Engineer: This site on a DUF4183 domain-containing protein from Bacillales mixes greasy side chains, exposed backbone and charges of both signs. How does an antibody Fv cover such a surface without leaving polar groups stranded?

The target: MINTPKRLYVNLPGTTITTAYTVPALTTTIVKNIHIANNTSVVSTVTIHLVPFGQTAANSNKIIASYPVKPNDSISVDLSSVLHSGDTIQVSQGTASAISVYISGVECV

The starting Fv: VH: QVQLQESGPGLVKPSQTLSLTCSFSGFSLSSNDYAVGWIRQPSGKGLEWLAYIIYEDKKRYNPSLKSRLTISKDTSKNQVSLKITSVTAADTAVYFCARAYFSIIDYWGQGTLVTVSS VL: DIQMTQSTSSLSASVGDRVTITCRASQRISKFLAWYQQKPGKAVKLLIYYAKNLQSGVPSRFSGSGSGTDYTLTISSLQQEDFATYFCQQYDSRPLTFGQGTKLEIK

Predicted structure:
């Protein structure tokens, strides 16, 4: 088993739910941390799903639900979430270009 | 149309290295969506996975055979190769190349028989 | 390693019969199970993935069911071309492991 620490996603998510990361073929990914920052002077929200392969984003796979992030502030969420091949991390924010998201984990092949 | 085809020596002498090539079409190992790997079946026996490789050159080997196996790819030729060193009669089998779409093995080649015999 | 057991090594049946093939995992696999059809000299064919989802191009007489450790493949009305060996395979965890196969033969 080979475990590779990896930057899974670093970007400003859109206002519609989109795929941030897809687990590669025959790989297990352990999501370790999600760091979220509001780059603006107004409250903005963030939504994150961990979507099983073959499903779509829905309330049943939402792990951060329109969470308000204070202006010019950040939150850090420590996880040990297991994702299988083809599972996705899907993200959106409430306000265009306000929230940056940095997701860290380990890919186990 | 996805196709995989195995190519091998047919007959290999004990202690030699068995080399296999999988040529495939209808997809490429240019994204992390796919893996290509090798599965073997000795006569009258079950299937045993051997190794697989993904786009980023990440590889996994069956632990019971790991010291004898080497998997490699040539992305430009759509080929994946497997070498098994120090073969014995226990390595006599039909060898299949197969594709995984994420975690699902969805296409296989027709297999190639390799016999290890003096 | 997750061991996959197909308790029946061969089955005899006639065209038109309903056939059920079973597969048991040594621990829960959360429906990450596939079924394959194997005929001599031919490429192995995926029939079912995620325990019950029919692969494209597979006839609707094939169906899958089960959860936890116990899974089944059913052929509702057996056709001449369905005489083959059928394997289950788990992909819940690595290493990927296969059942030993069930050979379906003409009665």
């Amino acid at each position: 088993m080979i475990n590779t620490p990896k930057r899974l996603y670093v970007n400003l998510p859109g206002t519609t739910i989109t795929t941030a990361y897809t687990v590669p073929a025959l790989t297990t990914t352990i999501v370790k941390n999600i760091h979220i920052a509001n780059n603006t002077s107004v409250v903005s929200t963030v939504t994150i799903h961990l979507v099983p392969f073959g499903q779509t984003a829905a309330n049943s796979n939402k792990i951060i639900a329109s969470y308000p992030v204070k202006p010019n502030d950040s939150i850090s969420v420590d996880l040990s979430s297991v994702l299988h091949s083809g599972d996705t991390i899907q993200v959106s924010q409430g306000t265009a270009s306000a929230i940056s998201v940095y997701i860290s984990g380990v890919e186990c092949v | 149309q996805v196709q995989l085809q195995e190519s091998g020596p047919g007959l290999v002498k004990p202690s030699q290295t068995l080399s296999l090539t999988c040529s495939f079409s209808g997809f490429s190992l240019s994204s992390n969506d796919y893996a290509v790997g090798w599965i073997r079946q000795p006569s009258g026996k079950g299937l045993e996975w051997l190794a697989y490789i993904i786009y980023e050159d990440k590889k996994r080997y069956n632990p019971s055979l790991k010291s004898r196996l080497t998997i490699s790819k040539d992305t430009s030729k759509n080929q994946v190769s497997l070498k098994i060193t120090s073969v014995t009669a226990a390595d006599t089998a039909v060898y299949f190349c197969a594709r995984a779409y994420f975690s699902i093995i969805d296409y296989w080649g027709q297999g190639t028989l390799v016999t290890v015999s003096s | 390693d997750i061991q996959m057991t197909q308790s029946t090594s061969s089955l005899s049946a006639s065209v038109g019969d309903r056939v059920t093939i079973t597969c048991r995992a040594s621990q829960r696999i959360s429906k990450f199970l596939a079924w394959y059809q194997q005929k001599p000299g031919k490429a192995v064919k995926l029939l079912i993935y995620y325990a019950k989802n029919l692969q494209s191009g597979v006839p609707s007489r094939f169906s899958g069911s089960g959860s936890g450790t116990d899974y089944t493949l059913t052929i509702s009305s057996l056709q001449q071309e369905d005489f083959a060996t059928y394997f289950c395979q788990q992909y819940d965890s690595r290493p990927l492991t296969f059942g030993q196969g069930t050979k379906l033969e003409i009665k």

Analyst: Every structure and binding effect here is a model's prediction, with no assay behind it. Binder residues carry HC or LC for heavy or light chain; unprefixed residues are the target's. Numbering runs sequentially along each chain.

Engineer: With the start as our working design, does the HC F102L, LC D92H variant hold the target more tightly?

Analyst: Seemingly not; its predicted grip loosens drastically. HC F102, in CDR-H3, lies against T22, V23, F53, S85 and G86 and shares a backbone hydrogen bond with L26, while LC D92 grazes H84. Leucine may cover that patch poorly, but the variant cannot be placed reliably, and either mutation could be responsible.

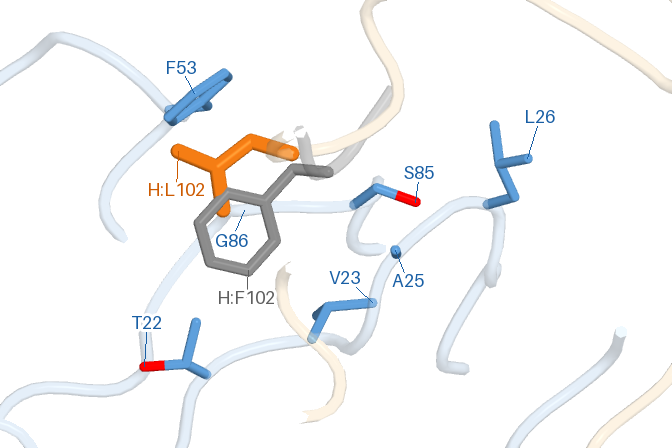
HC F102L laid onto the earlier pose, old side chain gray and new orange, with target residues including T22, L26 and F53 in blue. These views use one predicted model apiece and draw its polar contacts as dashes; a bond that most other predictions lack is treated as absent in the text.

Engineer: Is binding diminished with HC I54L and HC F102H?

Analyst: No, it is predicted to be about the same. Histidine keeps the L26 bond and the contacts with F53, S85 and G86, giving up T22 and V23 but hydrogen-bonding to G86's backbone. A flat ring may suit this spot. In CDR-H2, HC L54 trades A25 for V109. Neither mutation is kept.

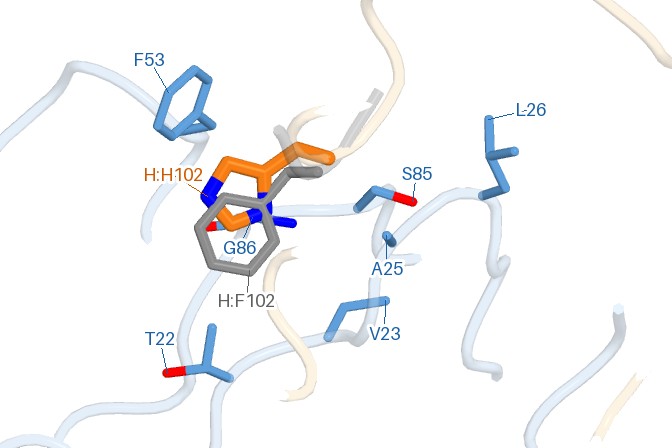
HC F102H beside target L26, F53, S85 and G86.

Engineer: Where does HC A35M with HC S103Q land relative to the working design?

Analyst: Far below it, as modelled. HC A35 rests on L26, and HC S103 skims L26 and S85. Longer side chains may crowd this area, though there is no trustworthy pose to confirm it.

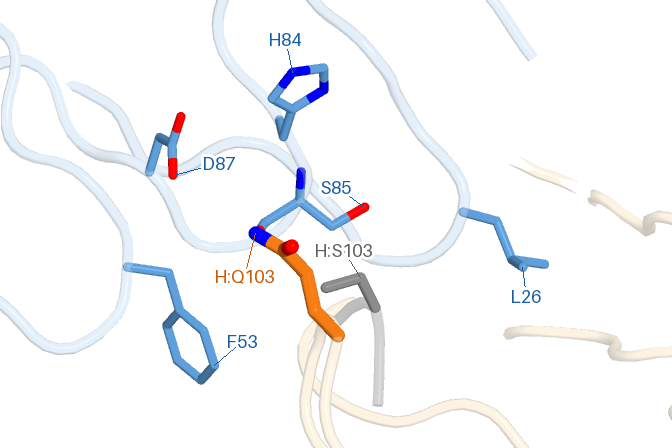
HC S103Q near target L26, H84 and S85.

Engineer: Do HC F102Q and LC R94I tighten the hold?

Analyst: Seemingly not; the computed hold is much weaker, and the pose uncertain. The CDR-H3 ring goes, as does a CDR-L3 arginine that touches V109 and hydrogen-bonds to the backbone of L26 and C108. Isoleucine's side chain cannot make such bonds. Either loss could matter.

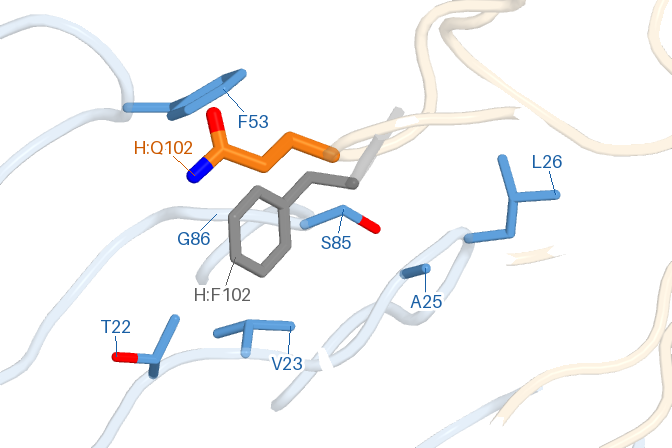
HC F102Q laid onto the earlier pose, among target T22, L26 and F53.

Engineer: Does binding suffer with LC K31R and LC L96F?

Analyst: No, predicted binding is undiminished. LC position 31 makes no lasting contact either way. In CDR-L3, phenylalanine settles against L26, which leucine only brushes, but the pair brings no clear gain, so the working design stands.

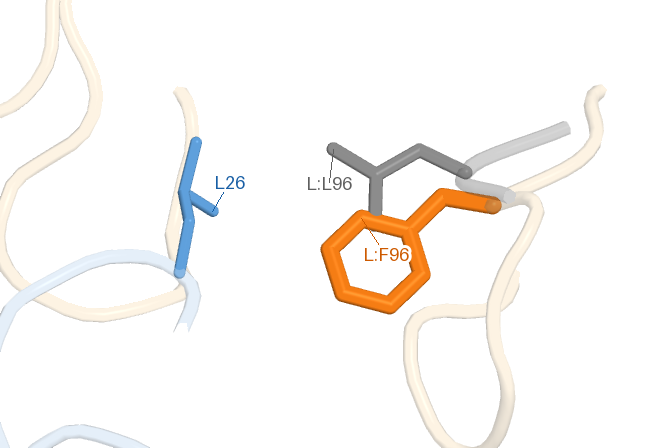
LC L96F beside target L26.

Engineer: Where do HC A35V and HC F102M leave us?

Analyst: Far below the working design in the predictions, with no dependable pose. Valine adds a branch where alanine meets L26, and methionine replaces a rigid ring with a flexible chain. Crowding and poorer packing are both plausible.

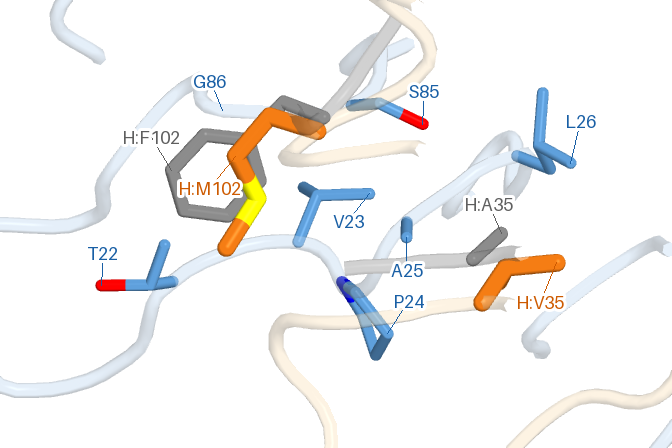
HC F102M and HC A35V with target P24, L26 and S85.

Engineer: Does the HC E56Q, HC A100K variant grip harder?

Analyst: Seemingly not; its modelled grip slackens severely. Glutamine cannot preserve the salt bridge from HC E56 to K6, and lysine brings bulk and charge where HC A100 meets the hydrophobic L26. That is inference, since the variant's placement is unresolved.

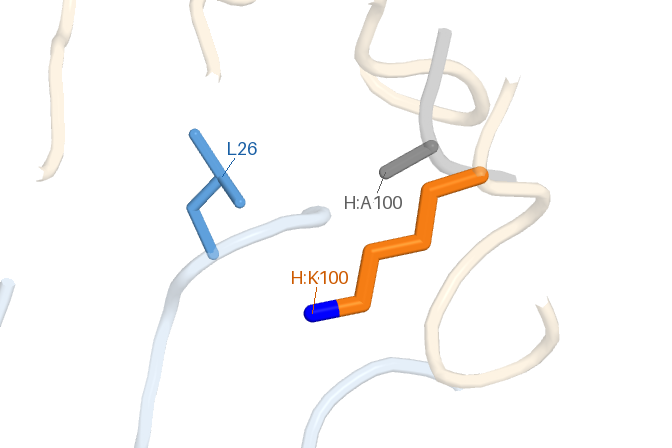
HC A100K beside target L26.

Engineer: Is binding diminished by HC R60Q with LC L96F?

Analyst: No; it is predicted to be enhanced, and both enter the working design. HC Q60 keeps V109 but leaves M1, and LC F96 meets L26. HC I54 also picks up V109, and HC F102 reaches P24. Since the earlier round with LC L96F comes out level, shedding arginine's charge beside hydrophobic V109 may help, alone or in combination.

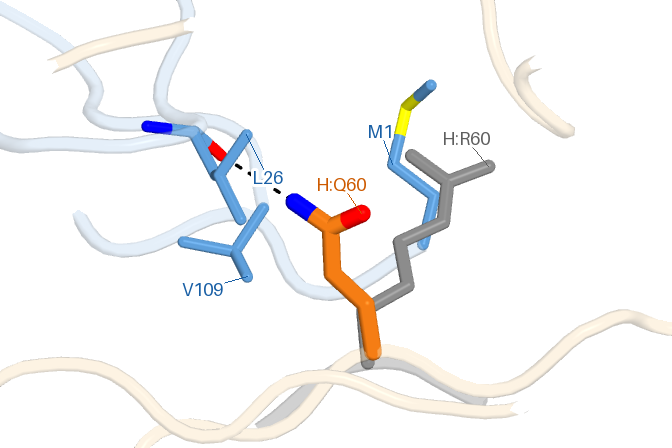
HC R60Q with target M1, L26 and V109.

Engineer: Where does HC Y34T plus HC Y52K rank?

Analyst: Below the working design, by prediction. HC position 34 grazes A25 either way. HC K52 still reaches L26, but a charged chain probably suits leucine less than tyrosine's ring does. HC A100 and LC R94 also lose their links to L26, and HC I54 loses V109.

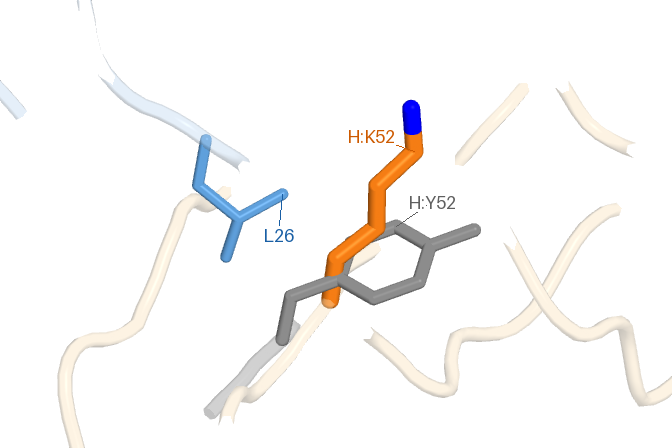
HC Y52K beside target L26.

Engineer: Do HC Q60R and HC F102H give a firmer hold?

Analyst: Seemingly not; the expected hold loosens. Arginine regains M1 and bonds to V109's backbone. Histidine bonds to G86's backbone but leaves T22 and P24, and LC F32 parts from H84. The added hydrogen bonds apparently don't compensate. Histidine's earlier tolerance casts suspicion on arginine, without proving it.

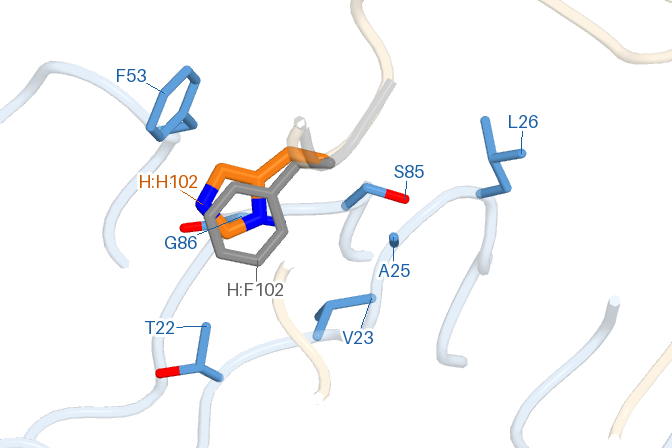
HC F102H among target T22, F53 and G86.

Engineer: Is binding reduced with HC Y101R and HC F102W?

Analyst: Yes, computed binding is reduced. Tryptophan keeps phenylalanine's contacts and adds V23, but arginine abandons the contact HC Y101 makes with F53, and HC I54 slips off V109. Losing that aromatic pairing is a plausible cause, though tryptophan's bulk could contribute.

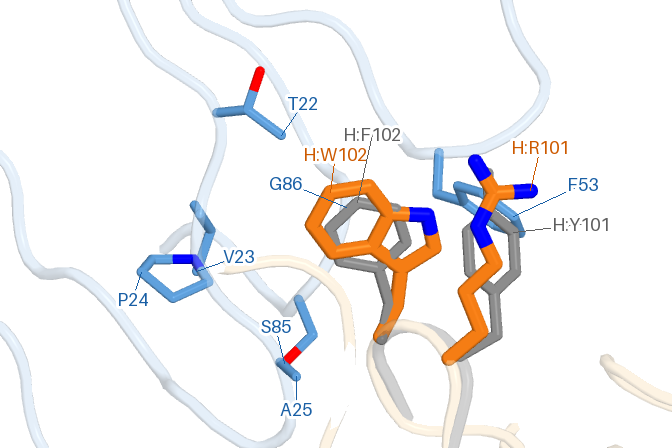
HC F102W and HC Y101R with target V23, P24 and F53.

Engineer: Where does the HC N32I, HC D33E variant land?

Analyst: Above the working design, as predicted by the model, so both CDR-H1 mutations carry forward. HC I32 keeps the P24 contact and the backbone bond with A25, and adds T22. HC position 33 only skims A25 before and after. The contacts point toward isoleucine's extra nonpolar packing, but the two effects aren't separated.

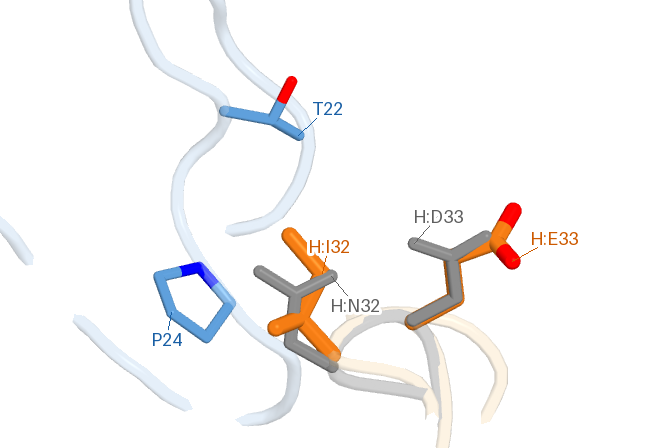
HC N32I and HC D33E near target T22 and P24.

Engineer: Does HC Q60I with LC K52S hold on more tightly?

Analyst: Seemingly yes; predicted binding improves, and both are kept. HC Q60 by now only brushes V109, whereas isoleucine lies against both V109 and L26, a sensible hydrophobic match. The gain comes despite HC A100 leaving L26 and HC S103 losing a hydrogen bond to S85. LC position 52 has no stable contact either way, so its share is unclear.

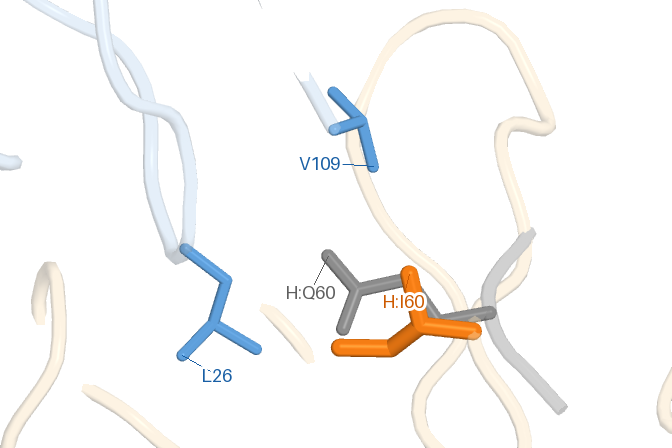
HC Q60I with target L26 and V109.

Engineer: Do HC Y52H and HC Y55F diminish binding?

Analyst: No, modelled binding stays level, and neither is adopted. Histidine still presents a ring to L26. HC F55 exchanges a faint touch on K6 for packing against P24, and HC A100 regains L26. The contacts don't explain why these additions yield nothing.

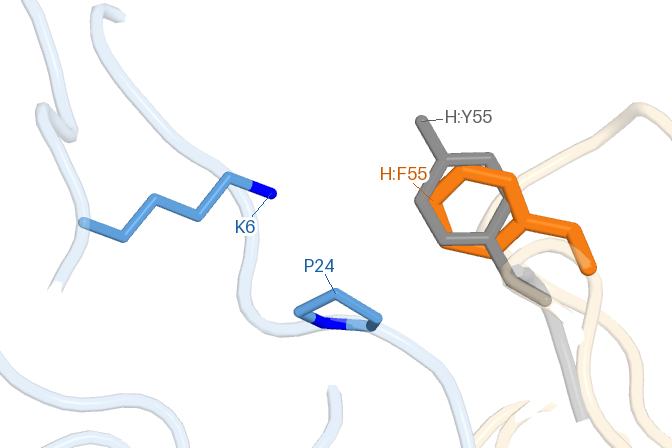
HC Y55F with target K6 and P24.

Engineer: How does HC E56P with HC F102M compare with the working design?

Analyst: It is predicted to fall below it. Proline forfeits the K6 salt bridge. Methionine keeps the L26 bond, F53, S85 and G86, but misses T22 and P24. HC I60 also loses L26, and LC R94 loses its L26 bond and V109 packing, suggesting a wider disturbance.

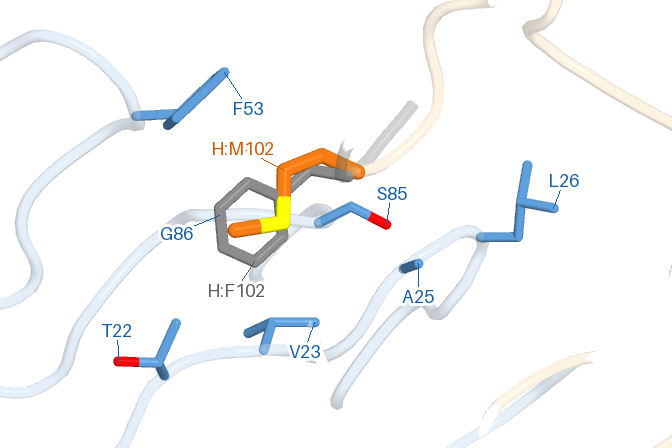
HC F102M among target T22, L26, F53 and S85.

Engineer: Is the grip tighter with HC I32K and LC F96W?

Analyst: Seemingly not; the computed grip stays similar, and the working design is unchanged. Lysine preserves isoleucine's contacts and adds a hydrogen bond to T22's backbone, while tryptophan still covers L26. HC A100 picks up L26 and HC F102 picks up V23. Both mutated positions appear to have some latitude.

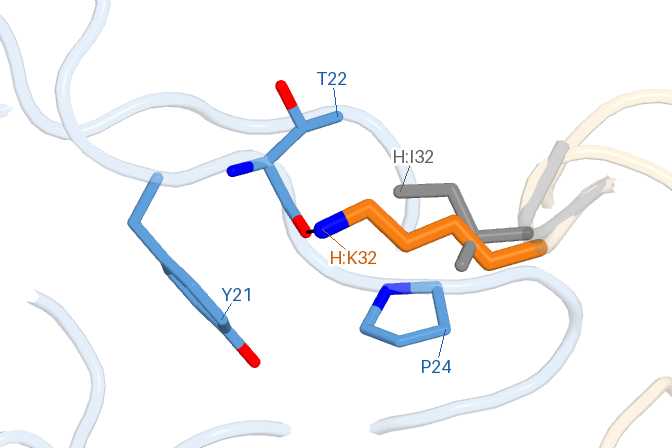
HC I32K near target Y21, T22 and P24.

Engineer: Is binding weakened by HC Y55N and LC Y49F?

Analyst: No, it is expected to be much the same, though LC R94 stops packing against V109. HC position 55 loses only a glancing touch on K6, and LC position 49, in the framework, grazes F53 with either ring. Both seem peripheral, and neither mutation is kept.

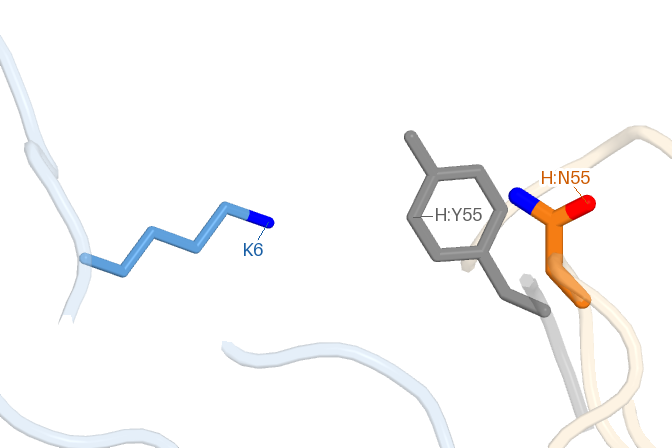
HC Y55N near target K6.

Engineer: Which design comes out best overall?

Analyst: The one carrying HC N32I, HC D33E, HC R60I, LC K52S and LC L96F relative to the start. Its predicted binding is far better than the start's, and its interface is modelled with confidence.

Its sequence: VH: QVQLQESGPGLVKPSQTLSLTCSFSGFSLSSIEYAVGWIRQPSGKGLEWLAYIIYEDKKIYNPSLKSRLTISKDTSKNQVSLKITSVTAADTAVYFCARAYFSIIDYWGQGTLVTVSS VL: DIQMTQSTSSLSASVGDRVTITCRASQRISKFLAWYQQKPGKAVKLLIYYASNLQSGVPSRFSGSGSGTDYTLTISSLQQEDFATYFCQQYDSRPFTFGQGTKLEIK

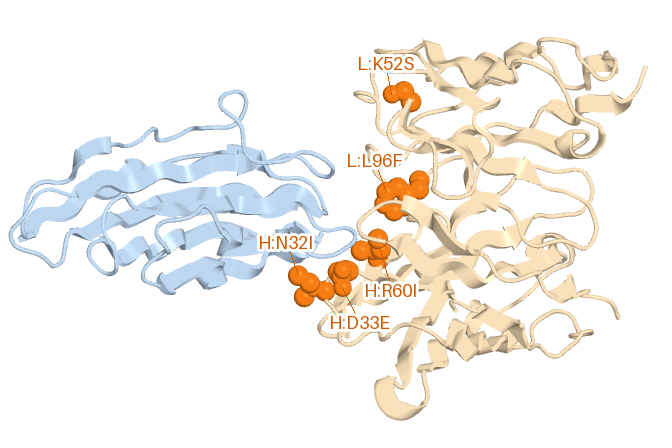
The final complex, target pale blue and binder pale orange, with side chains that differ from the start as orange spheres.

Engineer: So what does this target want from a binder?

Analyst: The predictions favor a largely nonpolar enclosure for L26: small HC A35, rings at HC 52 and LC 96, and HC I60 spanning to V109. They favor a ring at HC 102, with phenylalanine retained and histidine tolerated in one pairing, and HC Y101 and HC I104 against F53. HC 32 does well with enough carbon chain to reach T22 and P24.

The favored polar contacts are backbone bonds from HC 32 to A25 and HC 102 to L26, bonds from LC R94 to the target's backbone, and salt bridges from HC E56 to K6 and HC K58 to E107.

Because the mutations come in pairs, the cautions are inferences: avoid extra bulk at HC 35 or HC 100, positive side chains at HC 52, HC 60 or HC 101, a ringless HC 102, and the loss of HC E56 or LC R94.